# Side chains at the interface of a minibinder and a PEP-CTERM protein

The target is a PEP-CTERM sorting domain-containing protein from Nostocaceae: MKLSFVLATAISSFFVSLTTGFSFSGQAQALTFSGISSATWGNPTPGISDTNPIYTGVGSNTFTWGKANLPPGLPNKLTSNGTSFSADINSVFQIADLTYFNGKIRTDSGVGFVPLNLNVSFNPSMGTSQVFDFNLRLVNTLNDPKDPEKSADLVFLDTNLSNRSFTFGSNKYTLELIGFNLDGRQISIKALEEATTTTAIYAKIKTIPEPASVLGLSLLGIYLISRKNPWKINTGNRE

The starting design is a 72-residue minibinder: MNKMDLYDILEKVLLKDHGAPEAAEEAFEVVAQAKDKTLREIAEEVAEVMREHGLDEAADDLLKKFDEAEAQ

Predicted complex (target, then binder):
């Protein structure tokens, strides 16, 4: 190689290094988390009609509720399996599955809510596994033998969960549940009586901005307003 | 009063008192997807959706039961 070619190669290597440098900055923003999740059910809470709740499976991945009729009747069942995953920041990924069997149960024997606990072991390791809790609303509809779709029972994922933040390196992240499909428009699953439905549970990992000064200014602003004049503007149309 | 109490009011009004399972499904979706809203804001949004579907009596009953529960 002559000197001119070596210089052109050095310039090309310099551009690749600069491009790689920008890509590395982008790679810091495009961090990928991988890991394994497992699911357990928490303690349920009875709904308004659940005067004699019956349930099993707290602490396991299989939860049952309701008093079934005599054989061949079965209780309601939720099973959740964790998965291994690879998740880019801000990308939707499957974190678990959910299988719902709608049994025929006595009307007073159900429960209204059950927590799903996702235990996540990240790779690279963050020391201990992280536990993320989600609340499911369990709704029985009235039986209508003329319209089986109106007799279907529903399981809802409440997406208004506590912030599930965690730290990796010097950055903070949050795990957000998206729903039962990729765009998050499906937050319920439905099963006809004595039928089974299976769905994926989708999540996203997002960065938490570090605007501590912005948060401090916002809280200080609220505090100063409240201290000087403790009035509230309470309209039903606030945004 | 908490969000679980709101779910219970909706079950009573829409499923037990008025027998409106399709409206109940929609109402539960509104509650489950609500973010950064007070319970009153959510209840008023549900009531508005119910009125848009011709369930004015159920919407009034919802807001009455909500007010009673808040007064506790």
């Amino acid at each position: 190689m002559k000197l001119s070619f070596v210089l052109a190669t050095a310039i090309s290597s310099f551009f690749v290094s600069l491009t790689t440098g920008f890509s590395f900055s982008g790679q810091a923003q495009a961090l990928t988390f991988s890991g394994i999740s497992s699911a357990t059910w928490g303690n349920p809470t009875p709904g308004i009609s659940d005067t004699n709740p019956i349930y099993t499976g707290v602490g396991s991945n299989t939860f049952t509720w309701g008093k079934a009729n005599l054989p061949p009747g079965l209780p309601n069942k939720l099973t959740s399996n964790g998965t291994s995953f690879s998740a880019d920041i801000n990308s939707v990924f499957q974190i678990a599955d959910l299988t719902y069997f709608n049994g025929k149960i006595r009307t007073d024997s159900g429960v209204g809510f059950v927590p799903l606990n996702l235990n996540v072991s990240f790779n690279p390791s963050m020391g201990t596994s992280q536990v993320f809790d989600f609340n499911l609303r369990l709704v029985n509809t009235l039986n209508d033998p003329k319209d089986p779709e109106k007799s279907a029972d529903l399981v809802f994922l409440d997406t208004n969960l506590s912030n599930r933040s965690f730290t990796f390196g010097s950055n903070k992240y949050t795990l957000e549940l998206i729903g039962f499909n990729l765009d998050g428009r499906q937050i319920s699953i439905k099963a006809l009586e004595e039928a089974t439905t299976t769905t994926a549970i989708y999540a996203k990992i997002k960065t938490i901005p570090e605007p501590a000064s912005v948060l401090g200014l916002s809280l200080l602003g609220i505090y100063l307003i409240s201290r000087k004049n403790p009035w509230k503007i309470n309209t039903g149309n606030r945004e | 009063m908490n969000k679980m109490d709101l779910y219970d009011i909706l079950e009573k009004v829409l499923l037990k008192d008025h027998g409106a399972p399709e409206a109940a499904e929609e109402a539960f979706e509104v509650v489950a997807q609500a973010k950064d809203k007070t319970l009153r804001e959510i209840a008023e949004e549900v009531a508005e959706v119910m009125r848009e579907h011709g369930l004015d009596e159920a919407a009034d009953d919802l807001l009455k039961k909500f007010d009673e529960a808040e007064a506790q």

The site spans several target strands and nearby loops, mixing hydrophobic residues such as Phe113, Val139, Phe156 and Ile187 with charged ones such as Arg137, Asp158 and Lys190. The binder meets it mainly through helices 1 and 2. Every structure and binding effect here is computed, so treat each as a plausible estimate that no experiment has checked.

Each design adds one binder mutation to the baseline, which is the best design so far and initially the starting sequence.

## Helix 3 and the beginning of helix 2

What does p.Glu44His do at a helix 3 position with no steady hold on the target? The design ranks about level with the baseline. Histidine finds no lasting partner either, which probably explains why removing the charge matters so little.

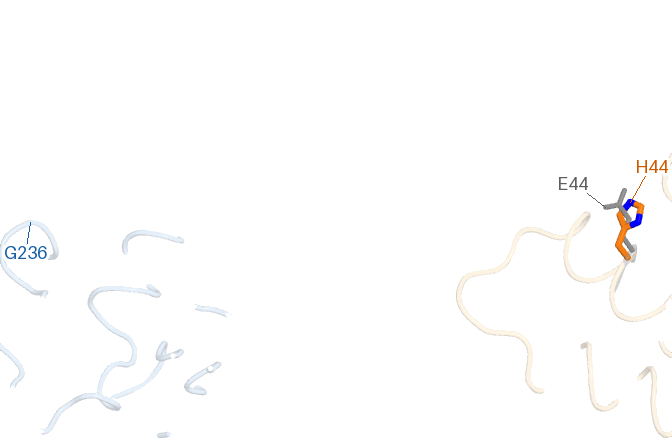
The site of p.Glu44His with target Gly236, showing the old side chain in gray, the new one in orange and the target in blue. Dashes in these pictures mark polar contacts in a single prediction; a bond that most other predictions lack is treated as absent in the text.

How does p.Glu22Tyr fare, given that this helix 2 glutamate rests against target Lys150 in a salt bridge but also lies near the like-charged target Asp147? The predicted effect is neutral. Tyrosine hydrogen-bonds to target Asp147, and binder Gln33 gains a hydrogen bond to the backbone of target Gly184. These may offset the lost salt bridge, or the bridge may simply be worth little.

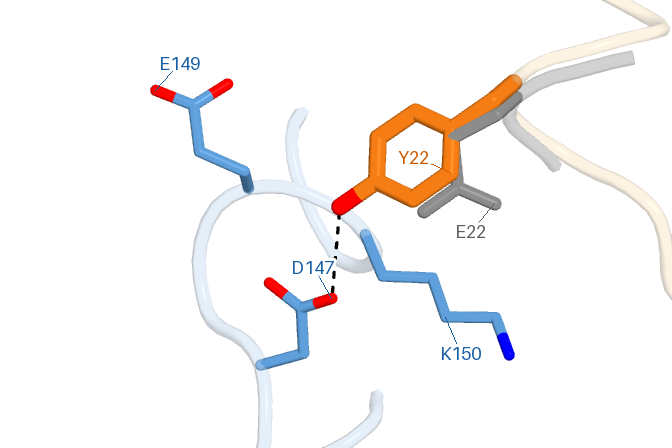
Mutation p.Glu22Tyr beside target Asp147, Glu149 and Lys150.

Does it matter if p.Glu41Asp shortens a helix 3 side chain that has no regular target partner? The ranking hardly moves. Aspartate keeps the negative charge and also stays out of the interface, so the target presumably sees much the same surface.

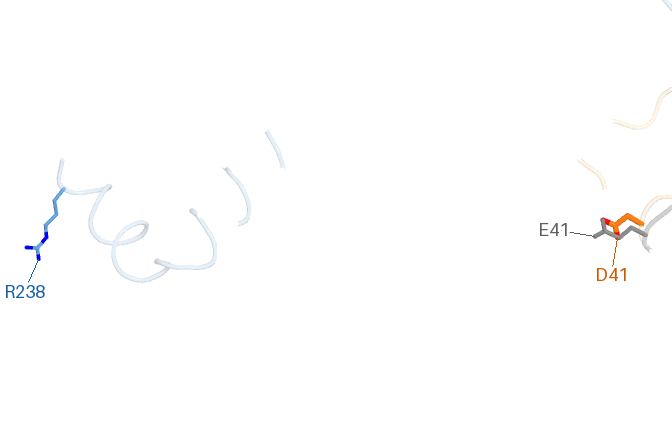
Mutation p.Glu41Asp, drawn with target Arg238.

What if p.Glu44Leu makes the unengaged position 44 hydrophobic? This is predicted to be harmless but brings no gain, leaving the starting design as the baseline. Like histidine, leucine forms no persistent contact, which suggests that this position has little say in recognition.

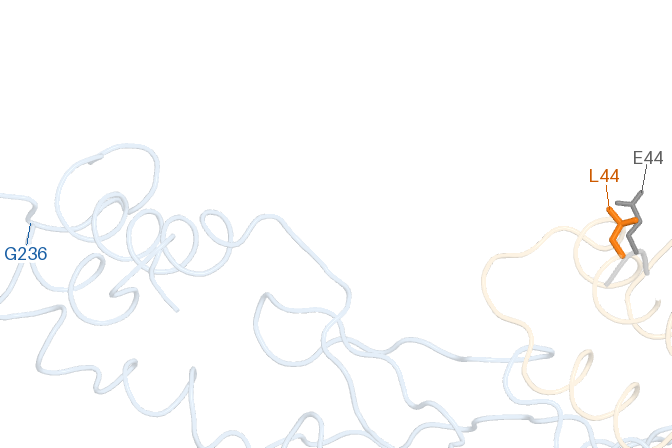
Mutation p.Glu44Leu, drawn with target Gly236.

## The contact faces of helices 1 and 2

What follows when p.Ala32Val enlarges a helix 2 residue whose backbone hydrogen-bonds to target Thr159? The design ranks far lower. It cannot be placed on the target with confidence, so its contacts are unknown. A reasonable inference is that the chains approach too closely here for a branched side chain, and valine also suits a helix less well than alanine.

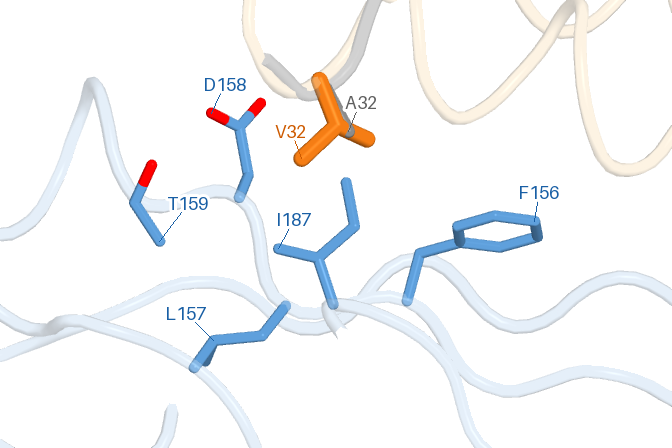
Mutation p.Ala32Val among target Phe156, Leu157, Asp158, Thr159 and Ile187.

Binder Lys16, in helix 1, hydrogen-bonds to target Ser49, so what comes of p.Lys16Arg? The result is an equally good predicted binder. Arginine keeps both the positive charge and the bond to that serine, so either donor seems to serve.

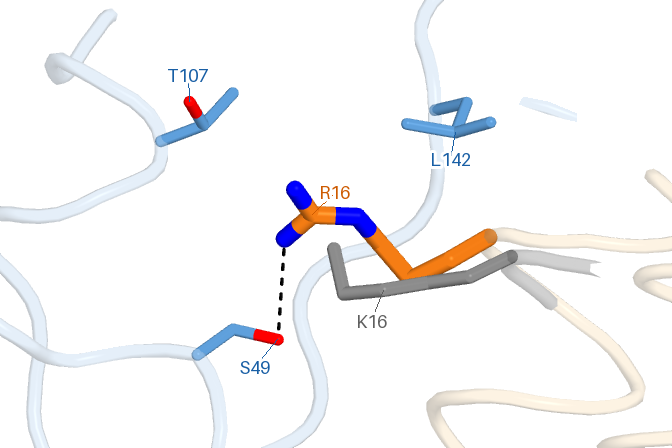
Mutation p.Lys16Arg with target Ser49, Thr107 and Leu142.

How does p.Met4Trp affect a helix 1 position that nestles against target Thr45 and Phe113? The predicted effect is strongly negative. Tryptophan still meets target Phe113, but leaves target Thr45 and lies against target Asn135 and Leu161. The rigid ring may fit less well than flexible methionine, although the contacts alone do not explain so large a drop.

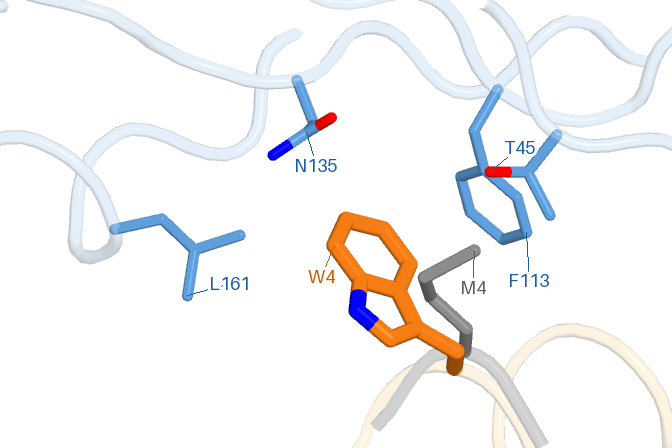
Mutation p.Met4Trp with target Thr45, Phe113, Asn135 and Leu161.

What happens when p.Glu25Trp replaces a helix 2 glutamate that leans on target Leu154 and forms a salt bridge with target Lys190? This is a much poorer predicted binder, and the baseline stays put. No reliable binding arrangement emerges. Glutamate offers both a short nonpolar stem and a charged tip, so the loss could reflect the missing charge, the added bulk or both.

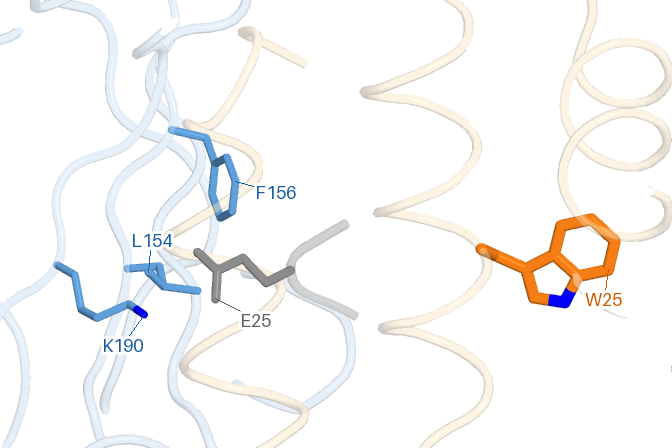
Mutation p.Glu25Trp, with the variant overlaid on the earlier design's pose, beside target Leu154, Phe156 and Lys190.

## Around target Asp158 and Asn160

Where does p.Ala34Leu land, when the original loop alanine only grazes target Asn160? It ranks lower than the baseline. Leu34 makes a backbone hydrogen bond to that asparagine, which does not account for the decline. A hydrophobic side chain with nothing to bury itself against may be a poor match for this loop.

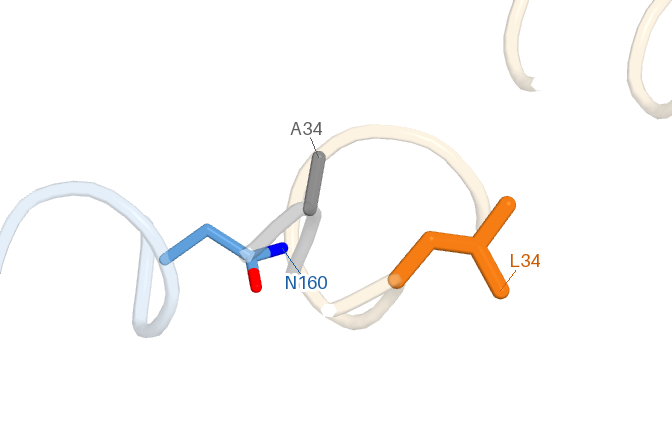
Mutation p.Ala34Leu next to target Asn160.

What is the effect of p.Lys3Asn, where the helix 1 lysine lies along target Asp158 and pairs with its charge? It is predicted to be harmful. Asparagine only brushes target Asp158 and Asn160, and binder Glu22 stops resting against target Lys150. The likely cost is the salt bridge at position 3, which a short, neutral side chain cannot supply.

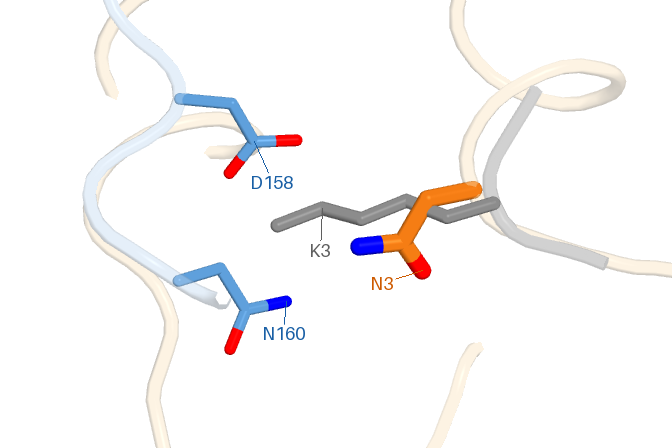
Mutation p.Lys3Asn near target Asp158 and Asn160.

## Along helix 2

How does the interface respond to p.Phe28Met, which replaces a ring lying over target Val139 and Phe156? The design ranks about the same. Methionine covers both residues, though binder Glu22 loses its packing and salt bridge with target Lys150. This patch appears to need hydrophobic cover more than an aromatic ring as such.

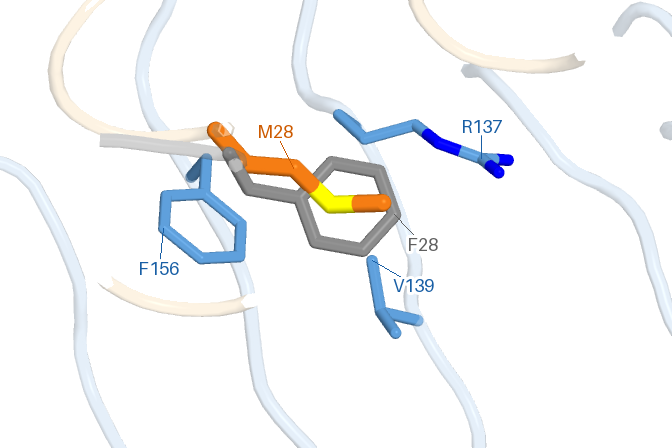
Mutation p.Phe28Met with target Arg137, Val139 and Phe156.

What if p.Glu22Gln removes the charge that pairs with target Lys150 and sits close to target Asp147? Predicted binding is essentially unchanged. Glutamine makes no consistent target contact. Taken with the tyrosine result, this suggests that the salt bridge adds little, perhaps because the nearby repulsion cancels its benefit.

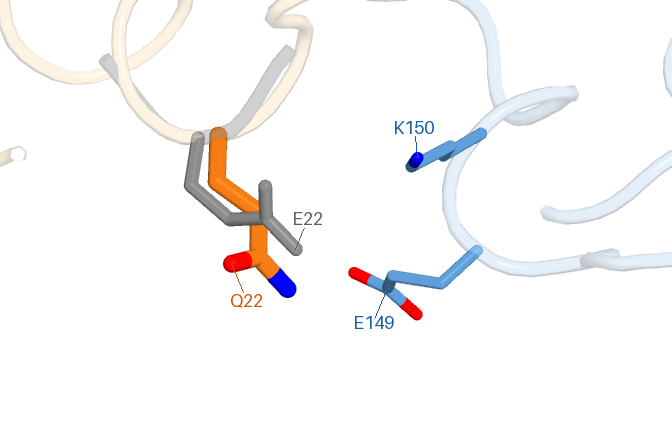
Mutation p.Glu22Gln near target Glu149 and Lys150.

## The binder loop and the beginning of helix 1

How does p.Ala34Arg compare, at the loop position where alanine lightly touches target Asn160? Its predicted effect is neutral. Arg34 makes a backbone hydrogen bond to that asparagine just as leucine does, so the bond cannot explain their different outcomes. The loop seems to accept a large side chain more readily when it is comfortable in water.

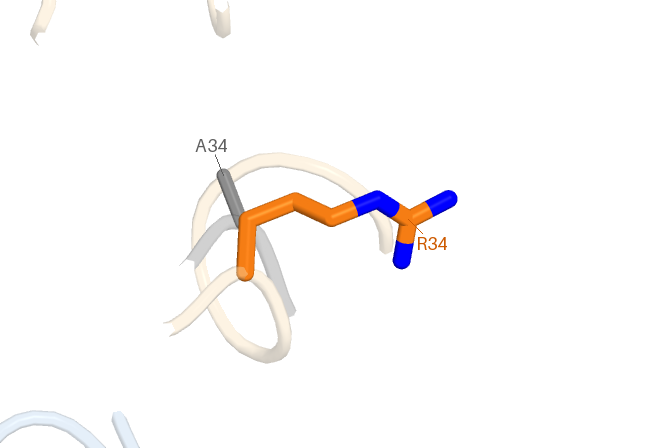
A close view of p.Ala34Arg, with no target residue near enough to be drawn.

What does p.Lys3Ala do to a design whose lysine packs and pairs with target Asp158? The variant ranks far lower, so the starting design remains the baseline. Alanine only skims target Asn160 and the binder shifts: its Ala32 gains a backbone-to-backbone hydrogen bond with target Asn160, while its Glu22 lets go of target Lys150. Both replacements at position 3 lose the salt bridge to target Asp158, suggesting that it helps hold the binder in place. Asparagine may fare less badly because it keeps a trace of that contact.

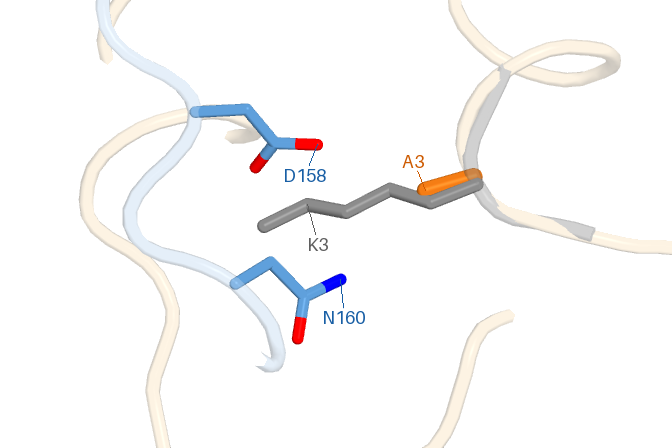
Mutation p.Lys3Ala, with the old binder overlaid on the new pose, near target Asp158 and Asn160.

## Around target Ile187 and Phe113

What comes of p.Gln33Lys, at a helix 2 position that rests on target Ile187? The design ranks higher and becomes the baseline. Lysine keeps that contact and hydrogen-bonds to the backbone of target Arg185. Meanwhile, binder Ala32 takes up packing against target Phe156 as binder Glu29 gives it up. Lysine probably suits this spot because its long nonpolar stem can lie on the isoleucine while its amino group reaches a backbone carbonyl.

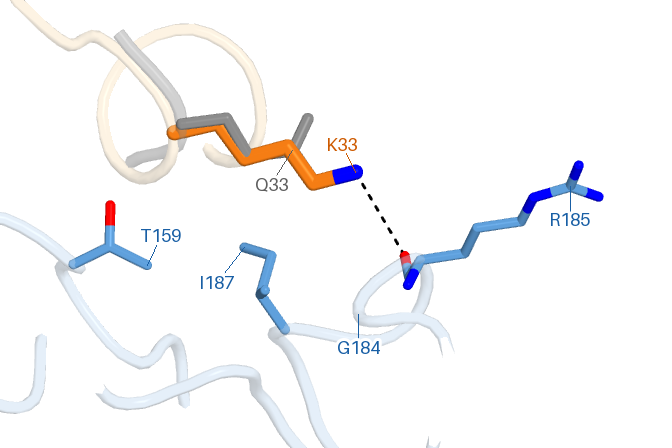
Mutation p.Gln33Lys with target Thr159, Gly184, Arg185 and Ile187.

With Lys33 carried forward, how does p.Tyr7Asn fare, given that the helix 1 tyrosine sits against target Phe113, Arg137 and Asp158 and hydrogen-bonds to the aspartate? It is predicted to be very harmful and is not kept. The binder's placement becomes too uncertain to read contacts from. Asparagine can form hydrogen bonds, but it probably lacks the reach and broad ring surface needed to span these residues.

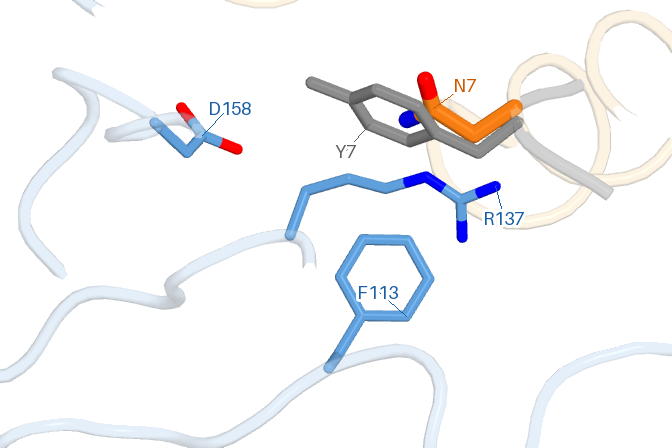
Mutation p.Tyr7Asn among target Phe113, Arg137 and Asp158.

What happens when p.Glu29Ser trims a helix 2 glutamate that, in this baseline, leans on target Ile187? The design is a better predicted binder and takes over as the baseline. Serine still meets that isoleucine, while binder Ala32 loses its packing against target Phe156. These contacts give no clear reason for the gain. One possibility is that a small, neutral residue is easier to bury beside a hydrophobic patch than a carboxylate.

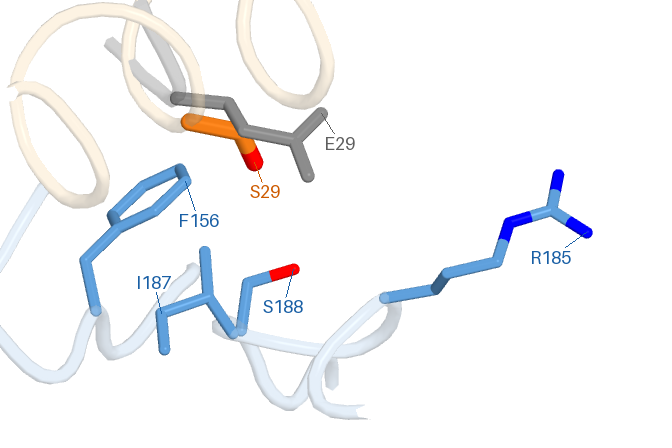
Mutation p.Glu29Ser with target Phe156, Arg185, Ile187 and Ser188.

## The whole interface

The best design overall carries p.Gln33Lys and p.Glu29Ser and ranks far higher than the start: MNKMDLYDILEKVLLKDHGAPEAAEEAFSVVAKAKDKTLREIAEEVAEVMREHGLDEAADDLLKKFDEAEAQ

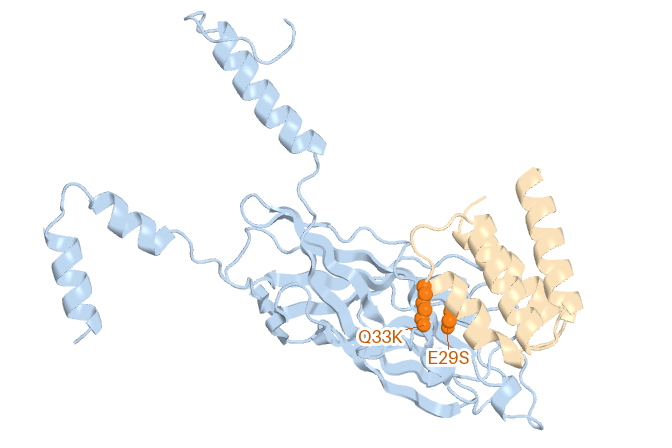
The final complex, with the target in pale blue, the binder in pale orange and the side chains from p.Glu29Ser and p.Gln33Lys as orange spheres.

On binder helix 1, the predictions favor a long, positive Lys3 for target Asp158, a flexible, hydrophobic Met4 for target Thr45 and Phe113, and Tyr7 for both ring packing and a hydrogen bond. Binder Asp8 and Glu11 also pair with target Arg137, and the binder's loop residue Lys35 with target Glu176, though no variant tests these.

On helix 2, they favor an acidic Glu25 facing target Lys190, and phenylalanine or methionine at 28 over target Val139 and Phe156. Around target Ile187, they prefer a small, neutral Ser29, a compact Ala32 and a Lys33 that reaches the target backbone.

Binder positions 16, 22, 41 and 44 tolerate the replacements tried, without predicted gain. The predictions argue against tryptophan at 4 or 25, valine at 32, leucine at 34, and short, neutral side chains in place of Lys3 or Tyr7.